Q: A phenylalanine sits amid leucines on a helix of PilO, a type 4a pilus biogenesis protein from Betaproteobacteria. What does a 68-residue minibinder make of that site?

Target: MLDWSDQVAQLDAAKAKEETLKTTFMDKKRQAINLETYRQQLKDLEQAFGALLKQLPNKSEMDALLTDINQAGLGRGLEFELFKPEAKENFTEFYAELPITIRITGKYHDLGAFASDISQLPRIVTLNNIAISGVGKDGLLALDAIAKTYRYLDEDEVATQRKAAKEKADKEKAAKAPAAGAGGHK

Starting binder: DRRAQERIRRLLPIIREALREVERILEMRRNGEFASAEERRRKDHEIMELMHEIKELMREVRRLLARQ

The two are predicted to dock like this:
Amino acid sequence: MLDWSDQVAQLDAAKAKEETLKTTFMDKKRQAINLETYRQQLKDLEQAFGALLKQLPNKSEMDALLTDINQAGLGRGLEFELFKPEAKENFTEFYAELPITIRITGKYHDLGAFASDISQLPRIVTLNNIAISGVGKDGLLALDAIAKTYRYLDEDEVATQRKAAKEKADKEKAAKAPAAGAGGHK
Amino acid sequence: DRRAQERIRRLLPIIREALREVERILEMRRNGEFASAEERRRKDHEIMELMHEIKELMREVRRLLARQ
Repeated sequence: MLDWSDQVAQLDAAKAKEETLKTTFMDKKRQAINLETYRQQLKDLEQAFGALLKQLPNKSEMDALLTDINQAGLGRGLEFELFKPEAKENFTEFYAELPITIRITGKYHDLGAFASDISQLPRIVTLNNIAISGVGKDGLLALDAIAKTYRYLDEDEVATQRKAAKEKADKEKAAKAPAAGAGGHK
Repeated sequence: DRRAQERIRRLLPIIREALREVERILEMRRNGEFASAEERRRKDHEIMELMHEIKELMREVRRLLARQ
């Protein structure tokens, strides 16, 4: 004699499995649709980024900025005792920072005019760590500062930075990876 | 997995808003709408910082999508 309650329990268990499978399938389908949407949104954002990148200051504008800073001081009759751009820019993956060490001497009003001229440049430059001190007599002053300026990298420079970063990572990996073998020379 | 997709979903609007801010600053720059040279310098520096952050966030989203 078959037990009717056993058959009902088996049917209920099969229904529960079916509902679990349907839920799992619908979740996977939703995830696949969402992923394609996200890929398209990223592609659209990357295109917008590229368009904005073309509007930013580049390497040739940074060279002109260095000239403008120097001419601003000379145009005020100031004496540059030190105007030392760092030998190399500080690169990130997408922009470069160039610190410029400045020591300039002159009268108070000429130094103020110079600082004002720098602040009015249409380029990204800041004067940092400003220190003013007396130099002898007759109101002659020295201004010490670090000018910092920034530029965005072009595609060739980005490729160079990626290659250099890869080479550094490979060199560091080689130095660490053969640590077990490095002792074999002794 | 579901955590990676949730992070992607959160990051994409952040990237979009940062791009809109850069566009707004560049429009102000073209229109000469800055009140002072000091404000212009601050906004130009902000563009550089925003573009850096956008690039890093897009790289993160690309990395997350590649693992799917």

A: Its two helices flank that residue, the target's Phe49, and the second also reaches the target's loops around Phe94 and Ile124. All structures and outcomes here are model predictions, so experiments might tell a different story.

Q: What happens with V22W and H52M?

A: The modelled interaction stays about the same. On the first helix, Trp22 extends valine's contact with the target's Leu52 to Phe49, Leu53 and Leu56. On the second, Met52 trades the target's Tyr95 for Tyr150. The starting design remains the current lead.

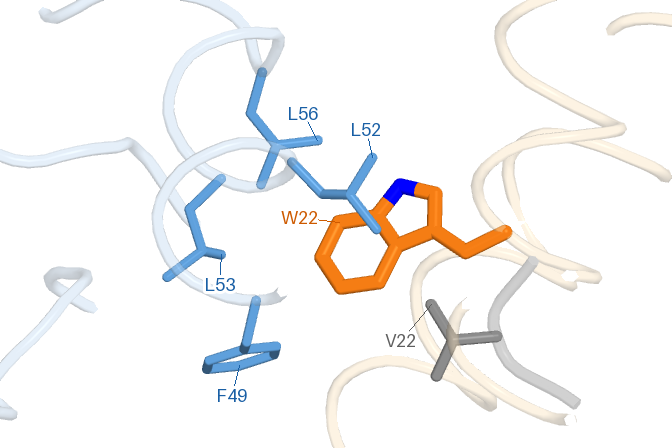
V22W, with the old side chain gray, the new one orange, and the target's Phe49, Leu52, Leu53 and Leu56 blue. Only one of the repeated predictions is pictured each time, with dashes for its possible hydrogen bonds; only those that persist from model to model count as bonds in the text.

Q: And R41G with E56I, both on the second helix?

A: There is no real change in predicted strength. Arg41 hydrogen-bonds to the backbone of the target's Ser119, whereas glycine only grazes Thr126, so that bond seems dispensable. Binder position 56 makes no lasting contact either way.

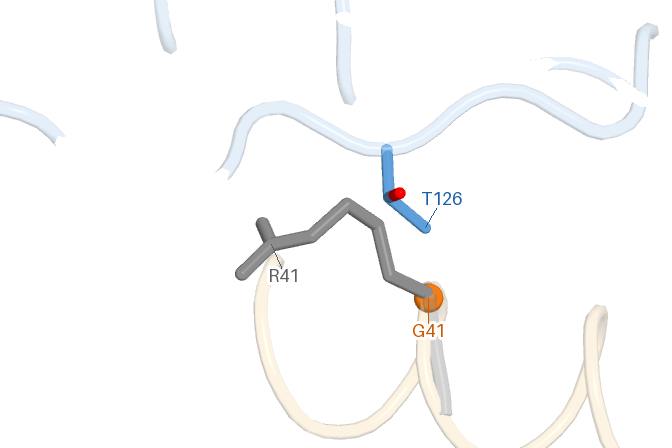
R41G near the target's Thr126, with the old binder overlaid on the new pose.

Q: How does the mutant with M51F and M58I fare?

A: The modelled interaction gets stronger, making this the current lead. Phe51 keeps the target's Phe49, Leu53 and Leu56 but leaves Leu52, while Ile58 swaps the target's Leu45 for Phe94. Stiffer hydrophobic side chains may suit this patch better than flexible methionines, though neither replacement is isolated. The binder's Arg29 also gains hydrogen bonds to the target's backbone at Leu121 and Arg123.

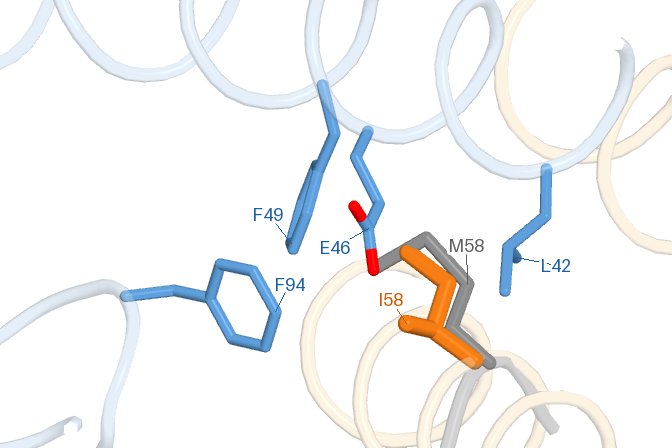
M58I among the target's Leu42, Glu46, Phe49 and Phe94, with the old binder overlaid on the new pose.

Q: What about D44S and H45Q?

A: They weaken the modelled interaction. Asp44 rests against the target's Ile124, which the shorter serine hardly reaches. Gln45 stays on the target's Thr126 but lacks histidine's hydrogen bond to the Leu127 backbone. Either loss could be responsible.

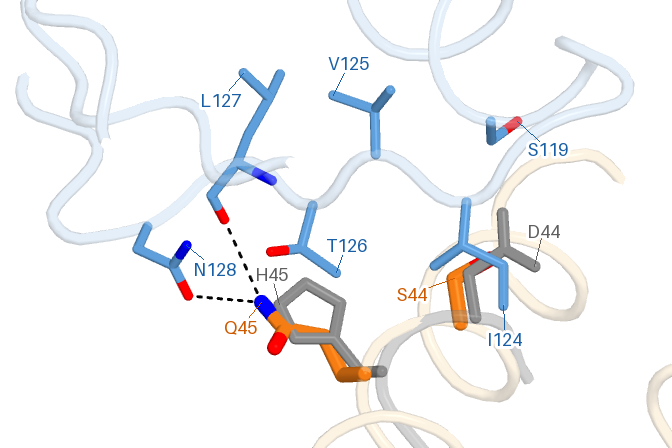
H45Q and D44S beside the target's Ile124, Thr126 and Leu127.

Q: Suppose H45Q comes with A37G instead?

A: Again the modelled interaction is weaker. Ala37 touches the target's Ser116 and bonds through its backbone to Ser119, while glycine only brushes them. Gln45 again misses the target's Leu127 backbone, and this shared loss suggests that the histidine matters.

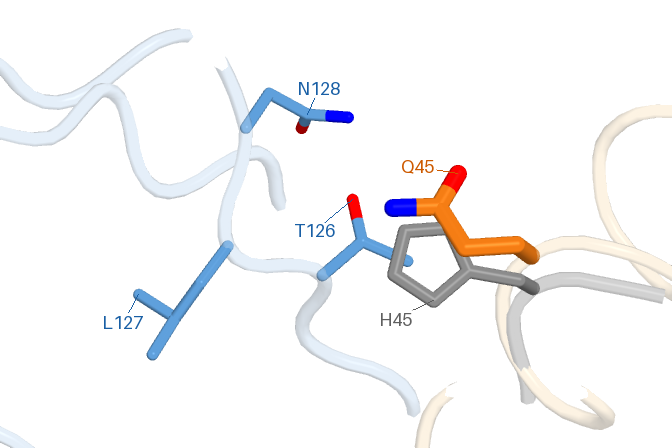
H45Q beside the target's Thr126, Leu127 and Asn128.

Q: What do F51M and L65F do?

A: The computed interaction loses strength. Met51 adds the target's Leu52 and Tyr152 to its neighbours, and Phe65 adds the target's Leu42, but the binder's Arg29 and Ile47 both come away from the target's Ile124. Perhaps the ring at position 51 seats the helices better, even though methionine reaches more widely.

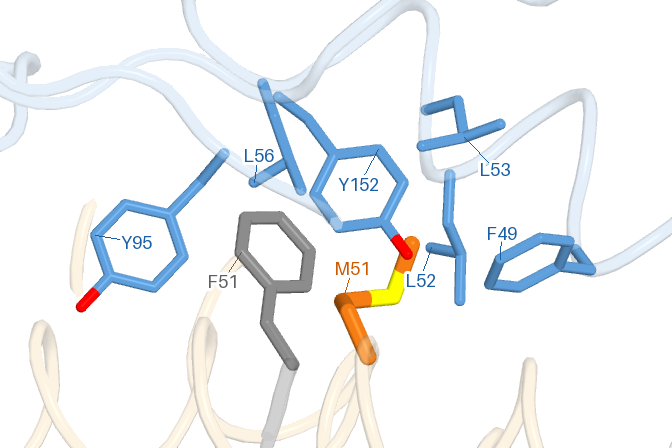
F51M among the target's Phe49, Leu52, Leu53, Leu56, Tyr95 and Tyr152.

Q: And R41Q together with H52A?

A: This mutant strengthens the modelled interaction and becomes the current lead. Where arginine now merely leans on the target's Ser119, glutamine hydrogen-bonds to it and to the backbone of Val125 and Leu127. An amide both donates and accepts, which plausibly suits exposed backbone. The binder's His45 also gains a bond to the target's Asn128. Position 52 only skims the target's Tyr95 before and after, but alanine may still contribute.

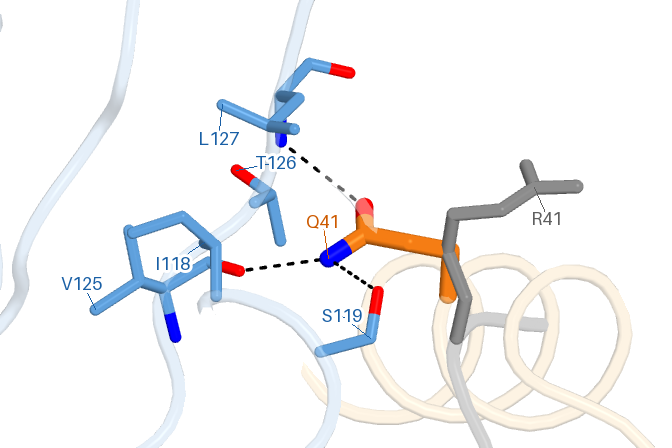
R41Q with the target's Ser119, Val125 and Leu127.

Q: What does K55T do alone?

A: The modelled interaction grows stronger, so Thr55 joins the current lead. Lysine lies against the target's Thr92 and Phe94, and threonine keeps only Phe94. The binder's Arg59 gains a salt bridge to the target's Glu93, and its Arg40 takes over from its Gln41 in bonding to the target's Ser119. A short, neutral side chain may fit this loop better, despite the binder's Arg67 now approaching the target's like-charged Lys173.

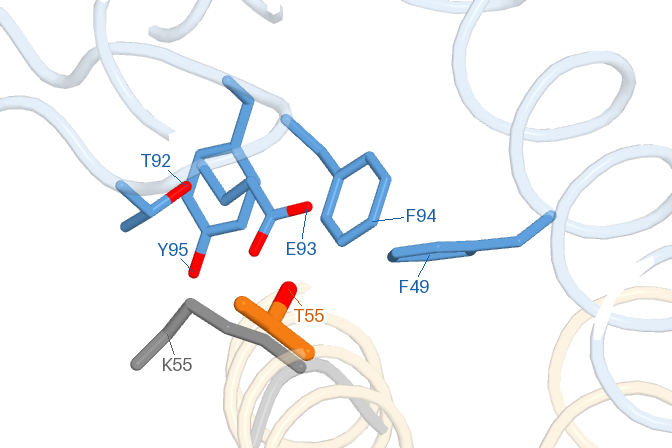
K55T beside the target's Thr92, Glu93 and Phe94.

Q: How about R29L and A37Y?

A: Predicted binding gets weaker. Leu29 still touches the target's Ile124 but cannot make arginine's hydrogen bonds to the backbone of Leu121, Pro122 and Arg123. Tyr37 shifts from the target's Ser116 to Ala115, and the binder's His45 loses its backbone bond. Lost polar anchoring is a likely cause, though tyrosine's bulk may share the blame.

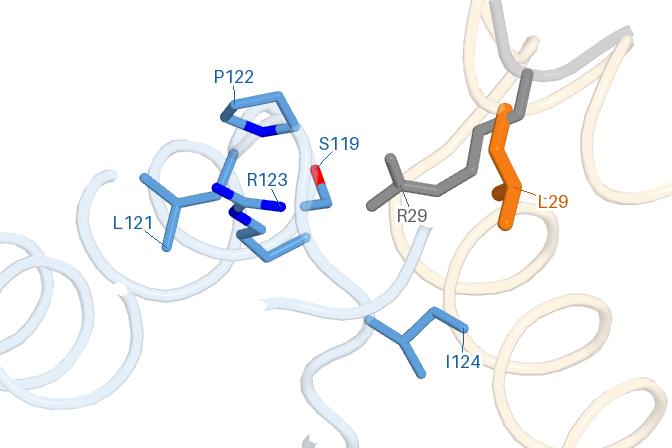
R29L at the target's Leu121, Pro122, Arg123 and Ile124.

Q: What comes of Q5H with A37G?

A: The modelled interaction holds level, and the current lead stays. Gln5 touches the target's Leu35, while histidine instead lies against Tyr38 and hydrogen-bonds to it. Gly37 exchanges contact with the target's Ser116 for a backbone bond to Ser119. Glycine seems tolerable here, which adds to the suspicion against H45Q earlier.

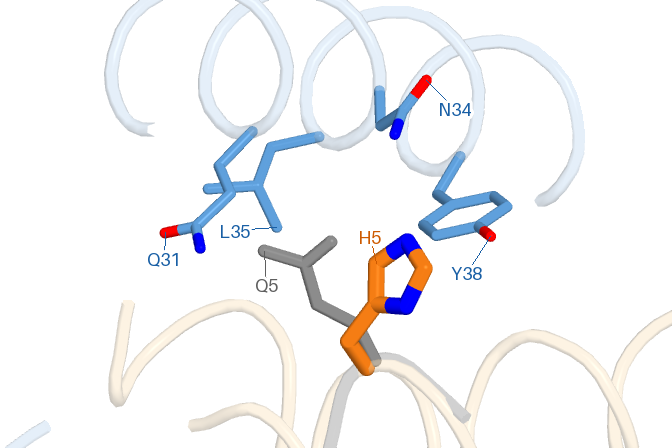
Q5H near the target's Gln31, Asn34, Leu35 and Tyr38.

Q: And L65F with Q68L, at the binder's tail?

A: Predicted strength is essentially unchanged, so neither is kept. Phe65 adds the target's Leu35 to Tyr38, Arg39 and Leu42, and residue 68 touches that same Leu35 either way. This hints that F51M is the costly partner in the earlier mutant with L65F, although the backgrounds differ.

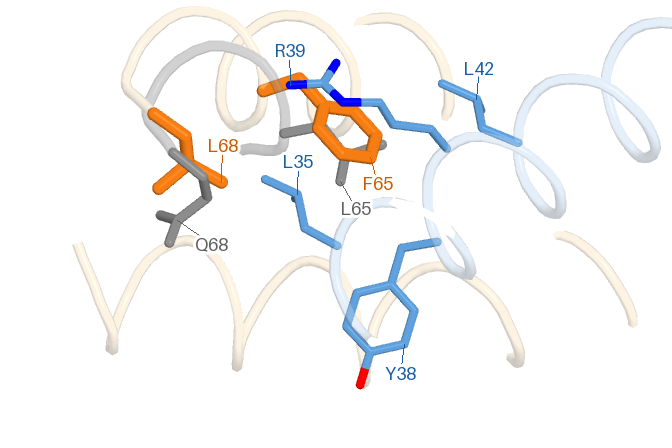
L65F and Q68L against the target's Leu35, Tyr38, Arg39 and Leu42.

Q: Where do L19F and R59F lead?

A: To a weaker modelled interaction. Phe19 meets the same target residues as leucine, Leu45, Ala48 and Phe49, while the binder's Leu12 and Arg16 lose contacts nearby, possibly through crowding. Phe59 gives up the salt bridge to the target's Glu93 and finds no steady partner. That bridge also disappears in the previous two mutants at no evident cost, so it is unlikely to be the whole explanation.

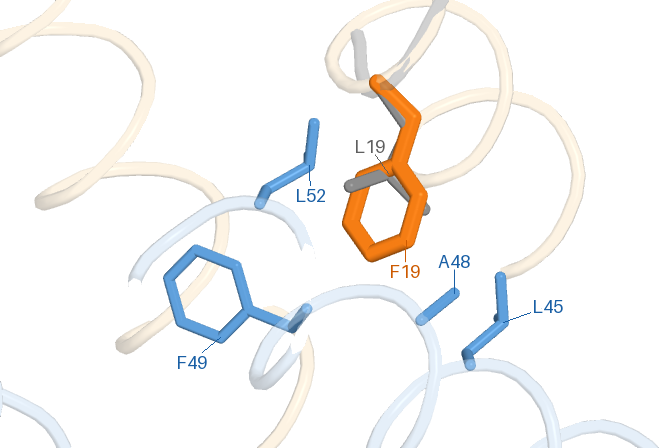
L19F against the target's Leu45, Ala48, Phe49 and Leu52.

Q: What about E23A and R62Q?

A: The computed interaction is much as before, and the current lead stands. Ala23 still touches the target's Leu52. Gln62 replaces salt bridges to the target's Glu46 and Glu93 with hydrogen bonds and removes a like charge near its Arg162, effects that may cancel.

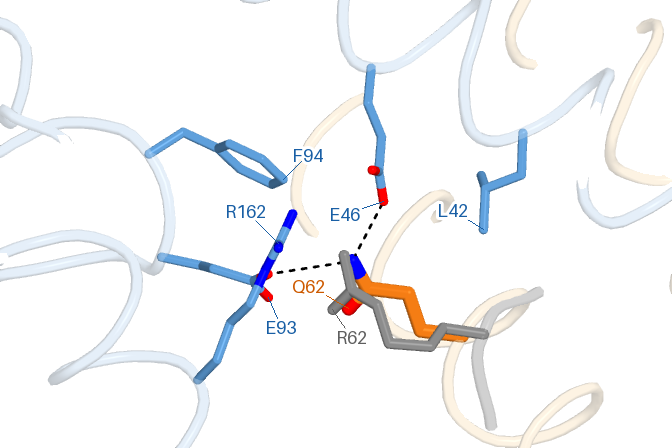
R62Q among the target's Glu46, Glu93 and Arg162.

Q: How do I54Y and V61F turn out?

A: The modelled interaction weakens. Tyr54 keeps the target's Phe49 and adds a bond to its Leu45 backbone, and Phe61 spreads from the target's Leu42 to Tyr38 and Leu45. Yet the binder's Arg9, Leu12 and Arg16 lose contacts along that stretch, suggesting that larger rings on the second helix displace the first.

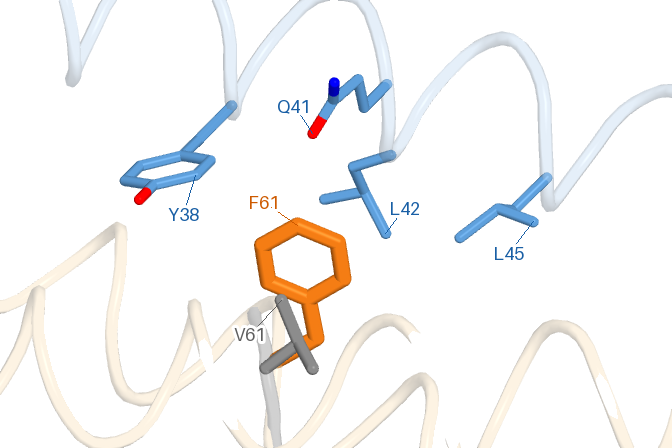
V61F with the target's Tyr38, Gln41, Leu42 and Leu45.

Q: And E23R by itself?

A: It leaves the modelled interaction about where it is. Arginine touches the target's Leu52 just as glutamate and alanine do, so charge appears to matter little at this position.

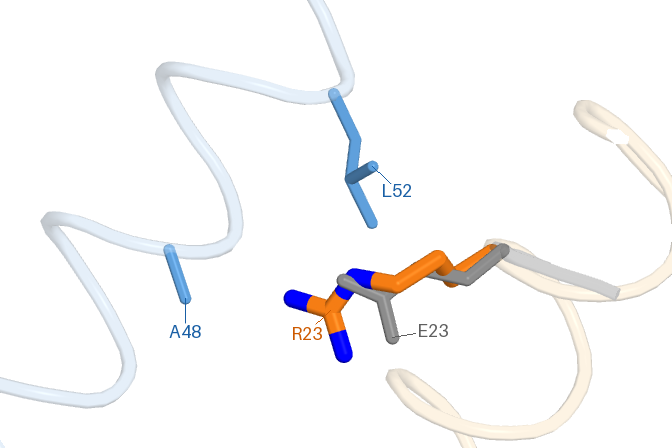
E23R next to the target's Ala48 and Leu52.

Q: Which design comes out best overall?

A: The one carrying R41Q, M51F, H52A, K55T and M58I, whose modelled interaction is far stronger than the starting design's, with a confidently predicted interface.

Final binder: DRRAQERIRRLLPIIREALREVERILEMRRNGEFASAEERQRKDHEIMELFAEITELIREVRRLLARQ

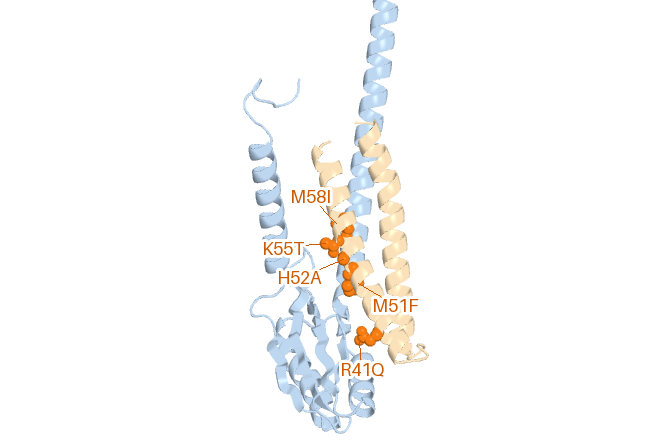
The final complex, with the target pale blue, the binder pale orange and the side chains that differ from the start as orange spheres.

Q: So what does this target want from a binder?

A: The predictions favor a closely fitted hydrophobic face around the target's Phe49, built from the binder's Leu19, Phe51, Ile54, Ile58 and Val61, with compact Thr55 against the target's Phe94. Along the target's backbone from Leu121 to Leu127, they favor hydrogen-bonding side chains: the binder's Arg29, Gln41 and His45, with Asp44 alongside. Binder positions 5, 23, 62, 65 and 68 look more permissive.

They disfavor removing those polar anchors, or adding aromatic bulk where binder positions 19, 54 and 61 already fit. Most of these preferences come from paired replacements, and only Thr55 shows a predicted gain on its own.